Edits to a minibinder for an SCP domain-containing protein

The starting design was a 92-residue minibinder that rested its opening loop and its first and third helices against the target, an SCP domain-containing protein from the willistoni subgroup.

Target sequence: MIPGVFASVEEDILNEHNRLRRLHRSPDLQLVPYVPDQVHSAANNITEEDKEPPYVRDFPLSVCKTLGDPVKCVQQWYDGVKDYDFDNPGFSDETKYFTALIWKASNHVAVLTKTNQISKNKYVFAFYHPLGNIDGKFKENVPRLNG

Starting binder sequence: GFDFDKYSREDLLRANRIVDEVYRANARRLARMIEEGASDEELEEYLFRAVKEEARRQGIDLKVPDEMIAIMVAFELSILILQVKRAMARRQ

The two are predicted to dock like this:
């Protein structure tokens, strides 16, 4: 590990978050170097099982499986913008990663990267604080794009 | 923003382990406080104080600023708050 708390890939993932958040006028996030044990356990289980189990659907953790550049996971999460109805804000499975990424009230993010050693699938995880996707709070926390 | 690069990884991980330990020891009480209407700030203050007391009891210098402990505490609480509030909503 290079000296310092964060790997360069984590900083790149943060920077892409903040680029997209600025398009929606959401404040920049700050990277943190740790997560609760529960988050580590969820990330390990997803990586080892090489799939997202049903119980993780309700867990507040953004997940991306890729064989490519981990930074592209942020764009994959953002792609939910095309399905999000800003005139009828709310939760859906199709848009949950997008709304978590943009969530105005969130100010910190922890990033985990893991690899399944058999399949070689890479997993990127993001955990935000304060948590996003709170019912009743979507209108104020998911601003539309300007223009 | 807070610059985590100014602190050793060992000190950050040790502080986080103590926060996790204290959280686990207090999770039932924290859940009851949520059910009784405690604010996020009251929960954070309770757990933050419990962390500082446990470090003192163990004779451990955490070697990280209080602001960092507060962030660690807030991260631990965020999942519990969500889970308890969802459980309360389902009971209604």

The binder's third helix lay across a largely nonpolar surface that included target Pro36, Phe59, Phe127 and Leu131. Its first helix met target Tyr34 and Asp37, and its opening loop reached target Val5, Phe6 and Gln30. All structures and outcomes here were computed, and none was measured in a laboratory.

The first design carried Phe75Tyr, in the third helix, where the phenylalanine lay against target Val32, Pro36, His108, Phe127 and His129. The binder ended up with far worse predicted binding than the start, which remained the running best. The variant could not be placed reliably. Tyrosine adds only a hydroxyl, so this site may lack the room or a hydrogen-bond partner for it.

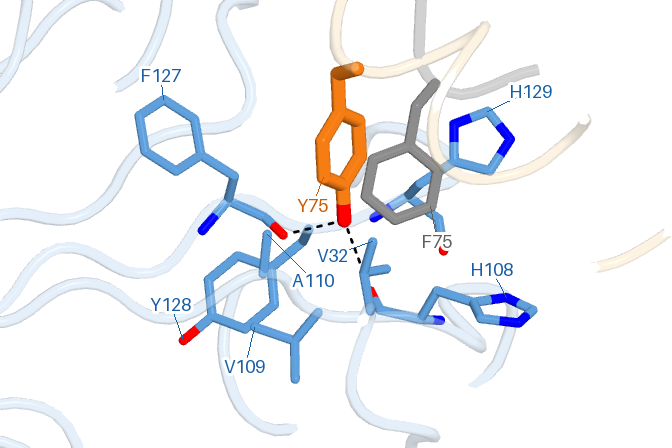
Phe75Tyr, with the old side chain gray, the new one orange and target residues, including Val32, His108, Phe127 and His129, blue. These views use one predicted model apiece and draw its polar contacts as dashes; the text goes by what most predictions agree on, which may be fewer bonds.

Phe2Gln changed a loop residue whose backbone hydrogen-bonded to target Gln30. The complex was predicted to form about as readily, and the edit was not kept. Glutamine only grazed target Leu31, suggesting that the ring had contributed little.

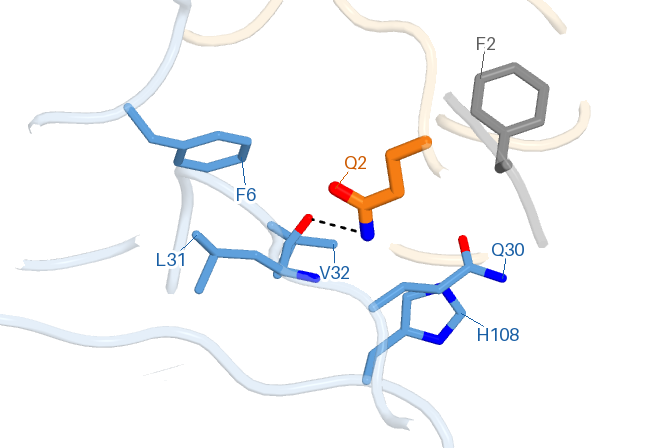
Phe2Gln near target Phe6, Gln30 and Leu31, with the old binder laid onto the new pose.

Ser78Trp replaced a third-helix serine that sat against target Leu131. The computed result was a large loss relative to the running best. No dependable pose emerged, probably because the indole was too bulky for a spot where the helix runs close to the target.

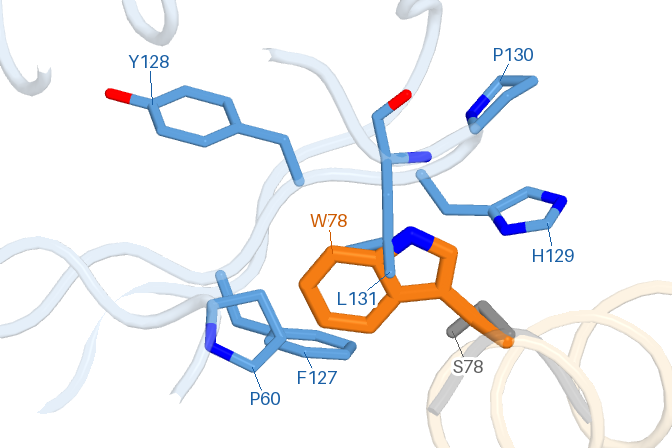
Ser78Trp laid onto the earlier pose, near target Pro60, His129 and Leu131.

Asp5Glu lengthened a loop residue that hydrogen-bonded to the backbone of target Val5. Predicted binding afterward was about the same, so aspartate stayed. Glutamate instead touched target Gly4 and approached the like charge of target Glu11, which suggests that the original bond was dispensable.

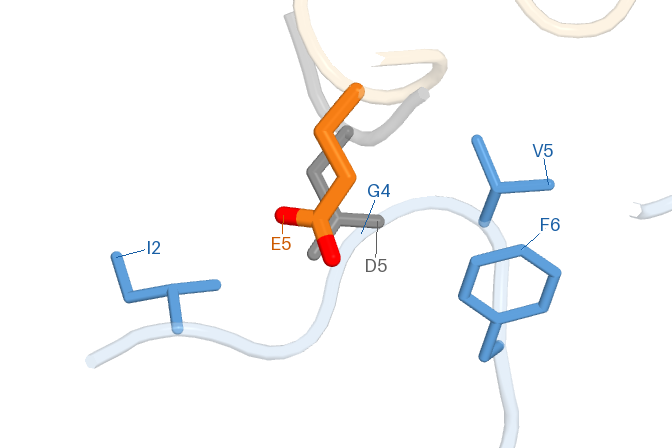
Asp5Glu beside target Gly4, Val5 and Phe6.

Asn16Trp altered a first-helix residue resting on target Tyr34. Relative to the running best, it made the modelled interaction far weaker. The binder's placement became uncertain, and the large, rigid ring may not have fitted against this target loop.

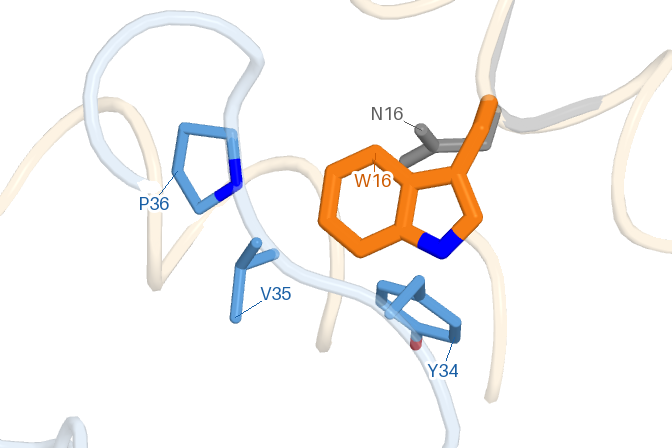
Asn16Trp laid onto the earlier pose, beside target Tyr34, Val35 and Pro36.

Phe4Met/Ala74Leu changed a loop phenylalanine that contacted target Phe6, Val32, Pro33 and Tyr34, and a third-helix alanine against target His129. The binder came out far worse in predicted binding. Methionine retained only target Pro33, while leucine still met target His129. Elsewhere, binder Ile71 gained contact with target His108 and binder Ser78 hydrogen-bonded to target His129, but binder Phe2 lost its bond to target Gln30. Thinner loop packing or added bulk on the helix could have been responsible, and this design could not separate them.

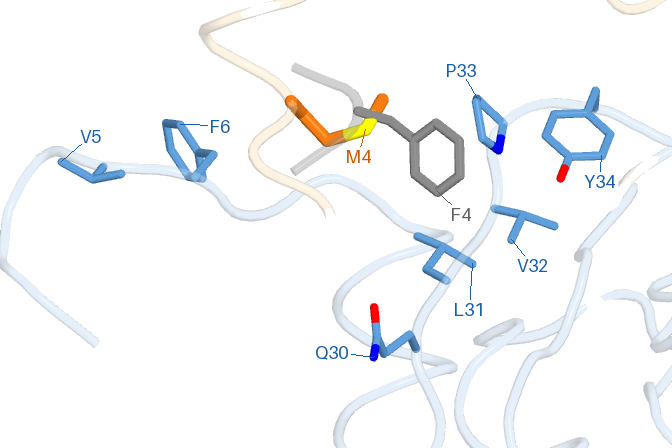
Phe4Met among target Phe6, Val32, Pro33 and Tyr34.

Phe2Ser put a small polar residue where the binder's backbone bonded to target Gln30. The complex was expected to form as readily as before, and the start remained the running best. Serine merely brushed target Phe6, again implying that this side chain mattered little.

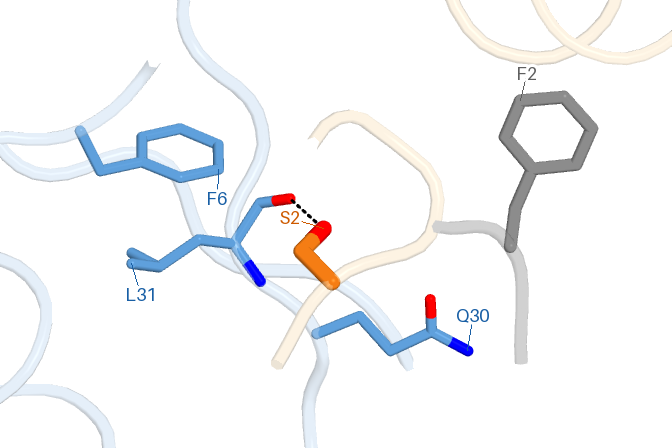
Phe2Ser near target Phe6, Gln30 and Leu31, with the old binder laid onto the new pose.

Ile79Tyr replaced a third-helix isoleucine nestled against target Gln38, Phe59 and Phe127. The prediction was a loss of binding relative to the running best. Tyrosine kept target Gln38 and Phe59 but traded Phe127 for Pro60, and binder Ile71 gained contact with target His108. A flat ring with a polar tip probably suited this patch less well than a compact aliphatic group.

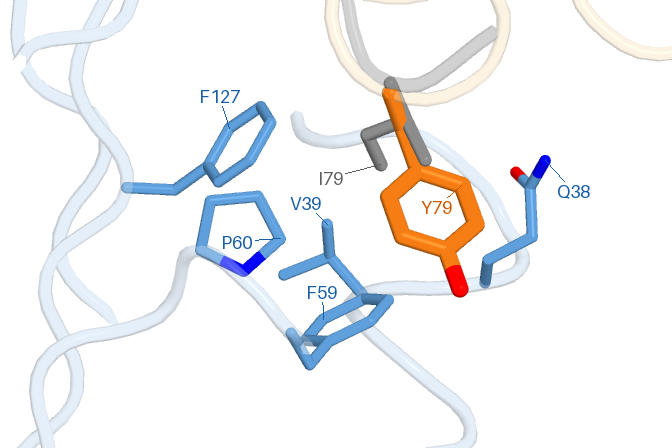
Ile79Tyr among target Gln38, Phe59, Pro60 and Phe127.

Ile79Arg swapped the same isoleucine, with its aromatic target neighbours, for a charged residue. Computed binding was far weaker, and no trustworthy pose was found. Burying a charge is costly, and both edits here pointed to a preference for a moderately sized, nonpolar side chain.

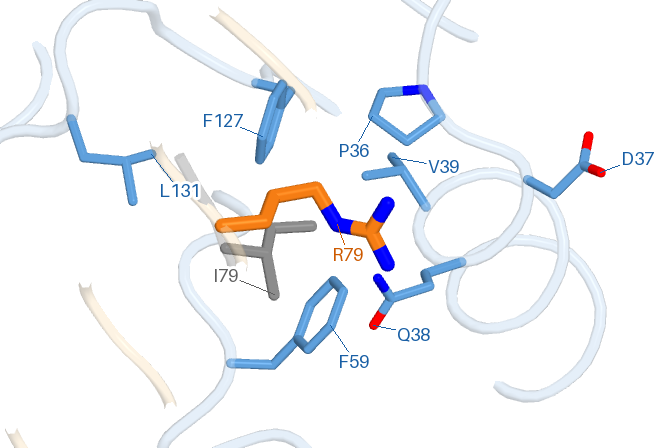
Ile79Arg laid onto the earlier pose, near target Gln38, Phe59 and Phe127.

Ile71Leu changed a third-helix residue that only skimmed target Tyr34 and His108. It made the predicted interaction far stronger, and this design became the running best. Leucine settled against target His108. The two residues are isomers, so the likely explanation is shape: leucine branches farther from the backbone, and it also favors helices more.

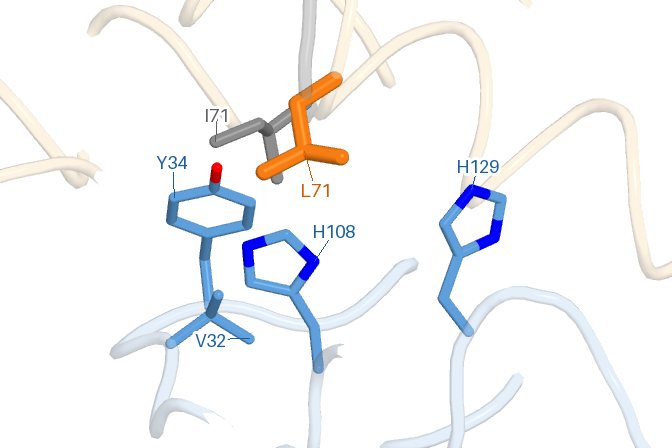
Ile71Leu near target Tyr34, His108 and His129.

Asp20Gly/Phe75Met was made on that design. In the first helix, Asp20 had touched target Pro36 and Asp37, bonding to the latter's backbone while sitting near its negative charge. Binder Phe75 still contacted target Val32, Pro36, His108, Phe127 and His129. The binder ended up with better predicted binding, and both edits were carried forward. Glycine scarcely reached target Asp37, and methionine exchanged target His108 for Tyr34. Binder Tyr23 now lay against and hydrogen-bonded to target Gln38, and binder Arg24 leaned on target Asp37. Relief of charge repulsion and methionine's adaptable fit are both plausible causes, but neither edit was tried alone.

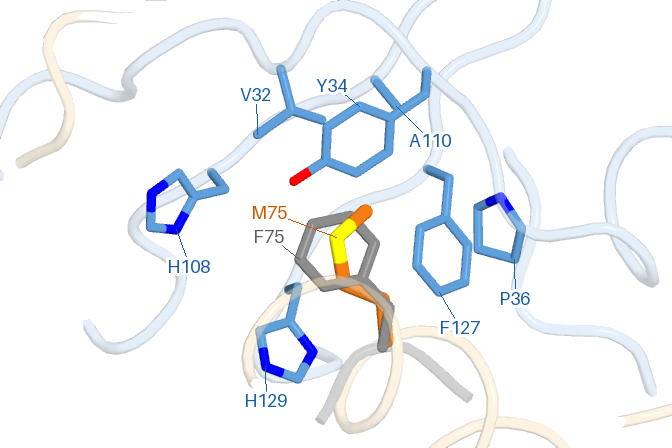
Phe75Met among target Val32, Tyr34, Pro36, Phe127 and His129.

Ser8Arg changed a loop residue with no lasting target contact. The complex was predicted to form about as readily, so serine stayed. Arginine found no steady partner either, presumably being too far from the target.

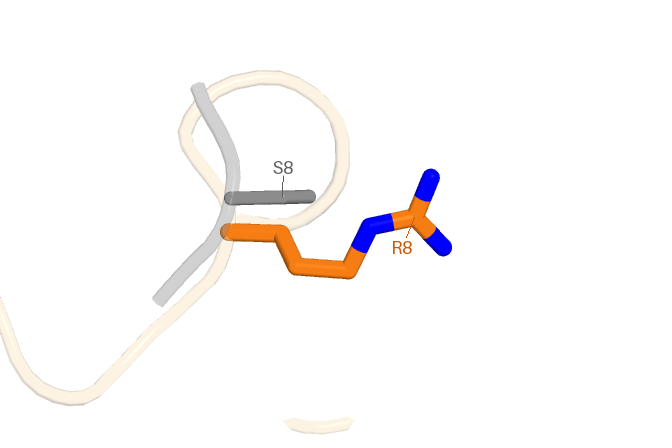
Ser8Arg, with no target residue close enough to be drawn.

Leu12Ile altered a first-helix residue in only glancing contact with target Val5 and Pro33. The computed result was a gain over the running best, and the edit was kept. Isoleucine rested on target Pro33 and Tyr34, so branching near the backbone seemingly put its bulk where this loop could meet it.

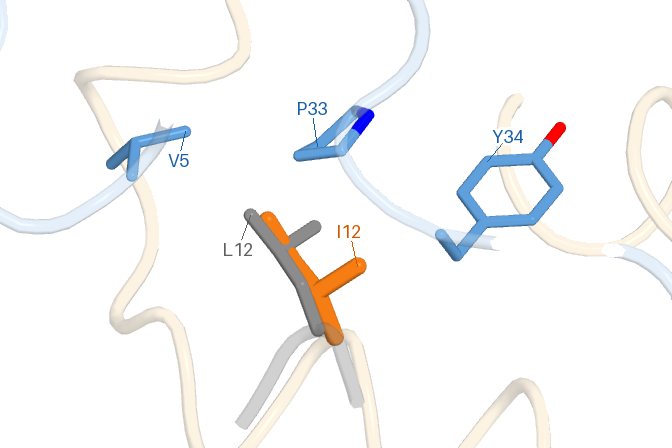
Leu12Ile beside target Val5, Pro33 and Tyr34.

Phe4Val shrank the loop residue that, in the new running best, lay on target Val32 and Pro33. Modelled binding was about the same, and phenylalanine stayed. Valine held only target Pro33, binder Phe2 lost its bond to target Gln30, and binder Leu71 gained contact with target His129. The ring appeared dispensable here, which cautions against blaming the Phe4Met/Ala74Leu result on its removal alone.

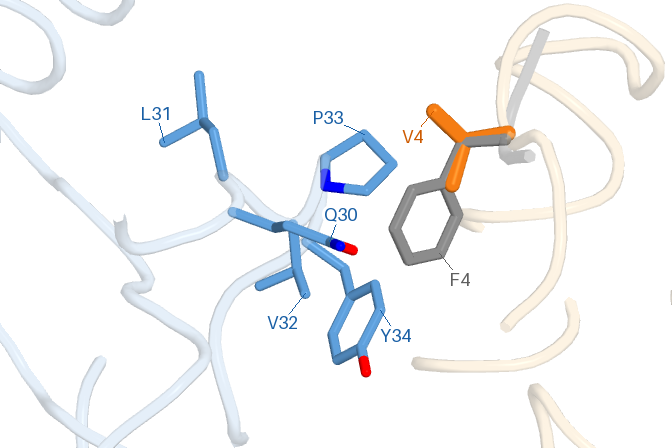
Phe4Val near target Val32, Pro33 and Tyr34.

Ser78Ala removed the hydroxyl from the residue against target Leu131. It left the predicted interaction neither stronger nor weaker and was not adopted. Alanine kept the same contact. Taken with the tryptophan result, this suggests that small size mattered more than polarity.

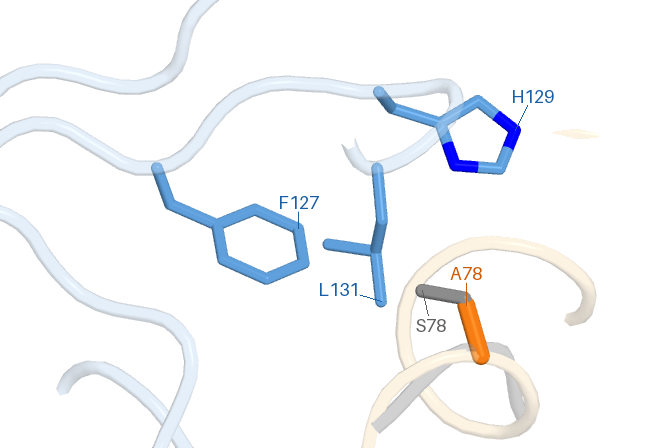
Ser78Ala near target Phe127, His129 and Leu131.

Asn16Gln extended an asparagine that touched target Tyr34 and by now also hydrogen-bonded to the backbone of target Val35. The binder was predicted to bind about as well as before, and asparagine stayed. Glutamine lay against both residues without that bond, so the site apparently accepted a slightly longer amide, though it had not accepted tryptophan.

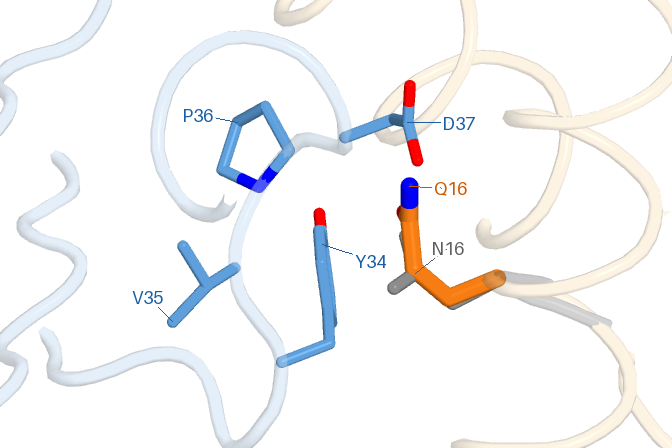
Asn16Gln beside target Tyr34, Val35 and Pro36.

Phe2Ile/Ile18Leu changed the loop residue bonded through its backbone to target Gln30, along with a first-helix residue lacking any steady target contact. The complex was expected to form about as readily, and neither edit was kept. Binder Ile2 preserved the bond, which needs no particular side chain, and Leu18 stayed out of the interface.

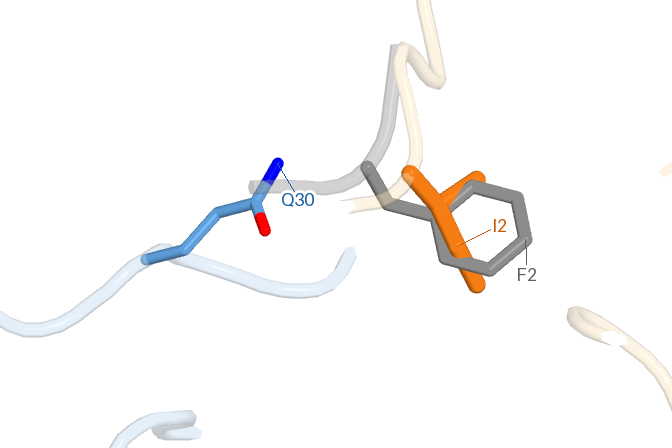
Phe2Ile beside target Gln30.

The best design overall was Leu12Ile/Asp20Gly/Ile71Leu/Phe75Met, with a confidently modelled interface and far better predicted binding than the start.

Final binder sequence: GFDFDKYSREDILRANRIVGEVYRANARRLARMIEEGASDEELEEYLFRAVKEEARRQGIDLKVPDEMIALMVAMELSILILQVKRAMARRQ

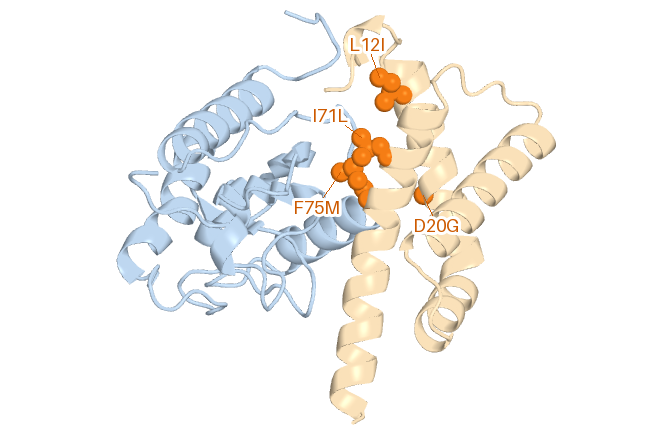
The whole final complex, with the target pale blue, the binder pale orange and side chains that differ from the start as orange spheres.

The predictions favor a binder whose third helix presents medium-sized, nonpolar side chains: Leu71 against target His108, Met75 (or phenylalanine) against target Pro36, Phe127 and His129, and Ile79 against target Phe59 and Phe127. Binder position 78 should stay small, as serine or alanine. On the first helix, they favor Ile12 against target Pro33 and Tyr34, an amide at position 16 and, less certainly, no negative charge at position 20.

Polar contacts surrounded this core in the final model, though none of the following was tested by an edit: binder Arg24 paired with target Asp37, binder Arg86 and Arg90 paired with target Asp58, and binder Tyr23 and Glu76 hydrogen-bonded to target Gln38. The binder's opening loop tolerated every single edit tried. The predictions argue against tryptophan at binder positions 16 and 78, tyrosine at 75 and 79, and arginine at 79.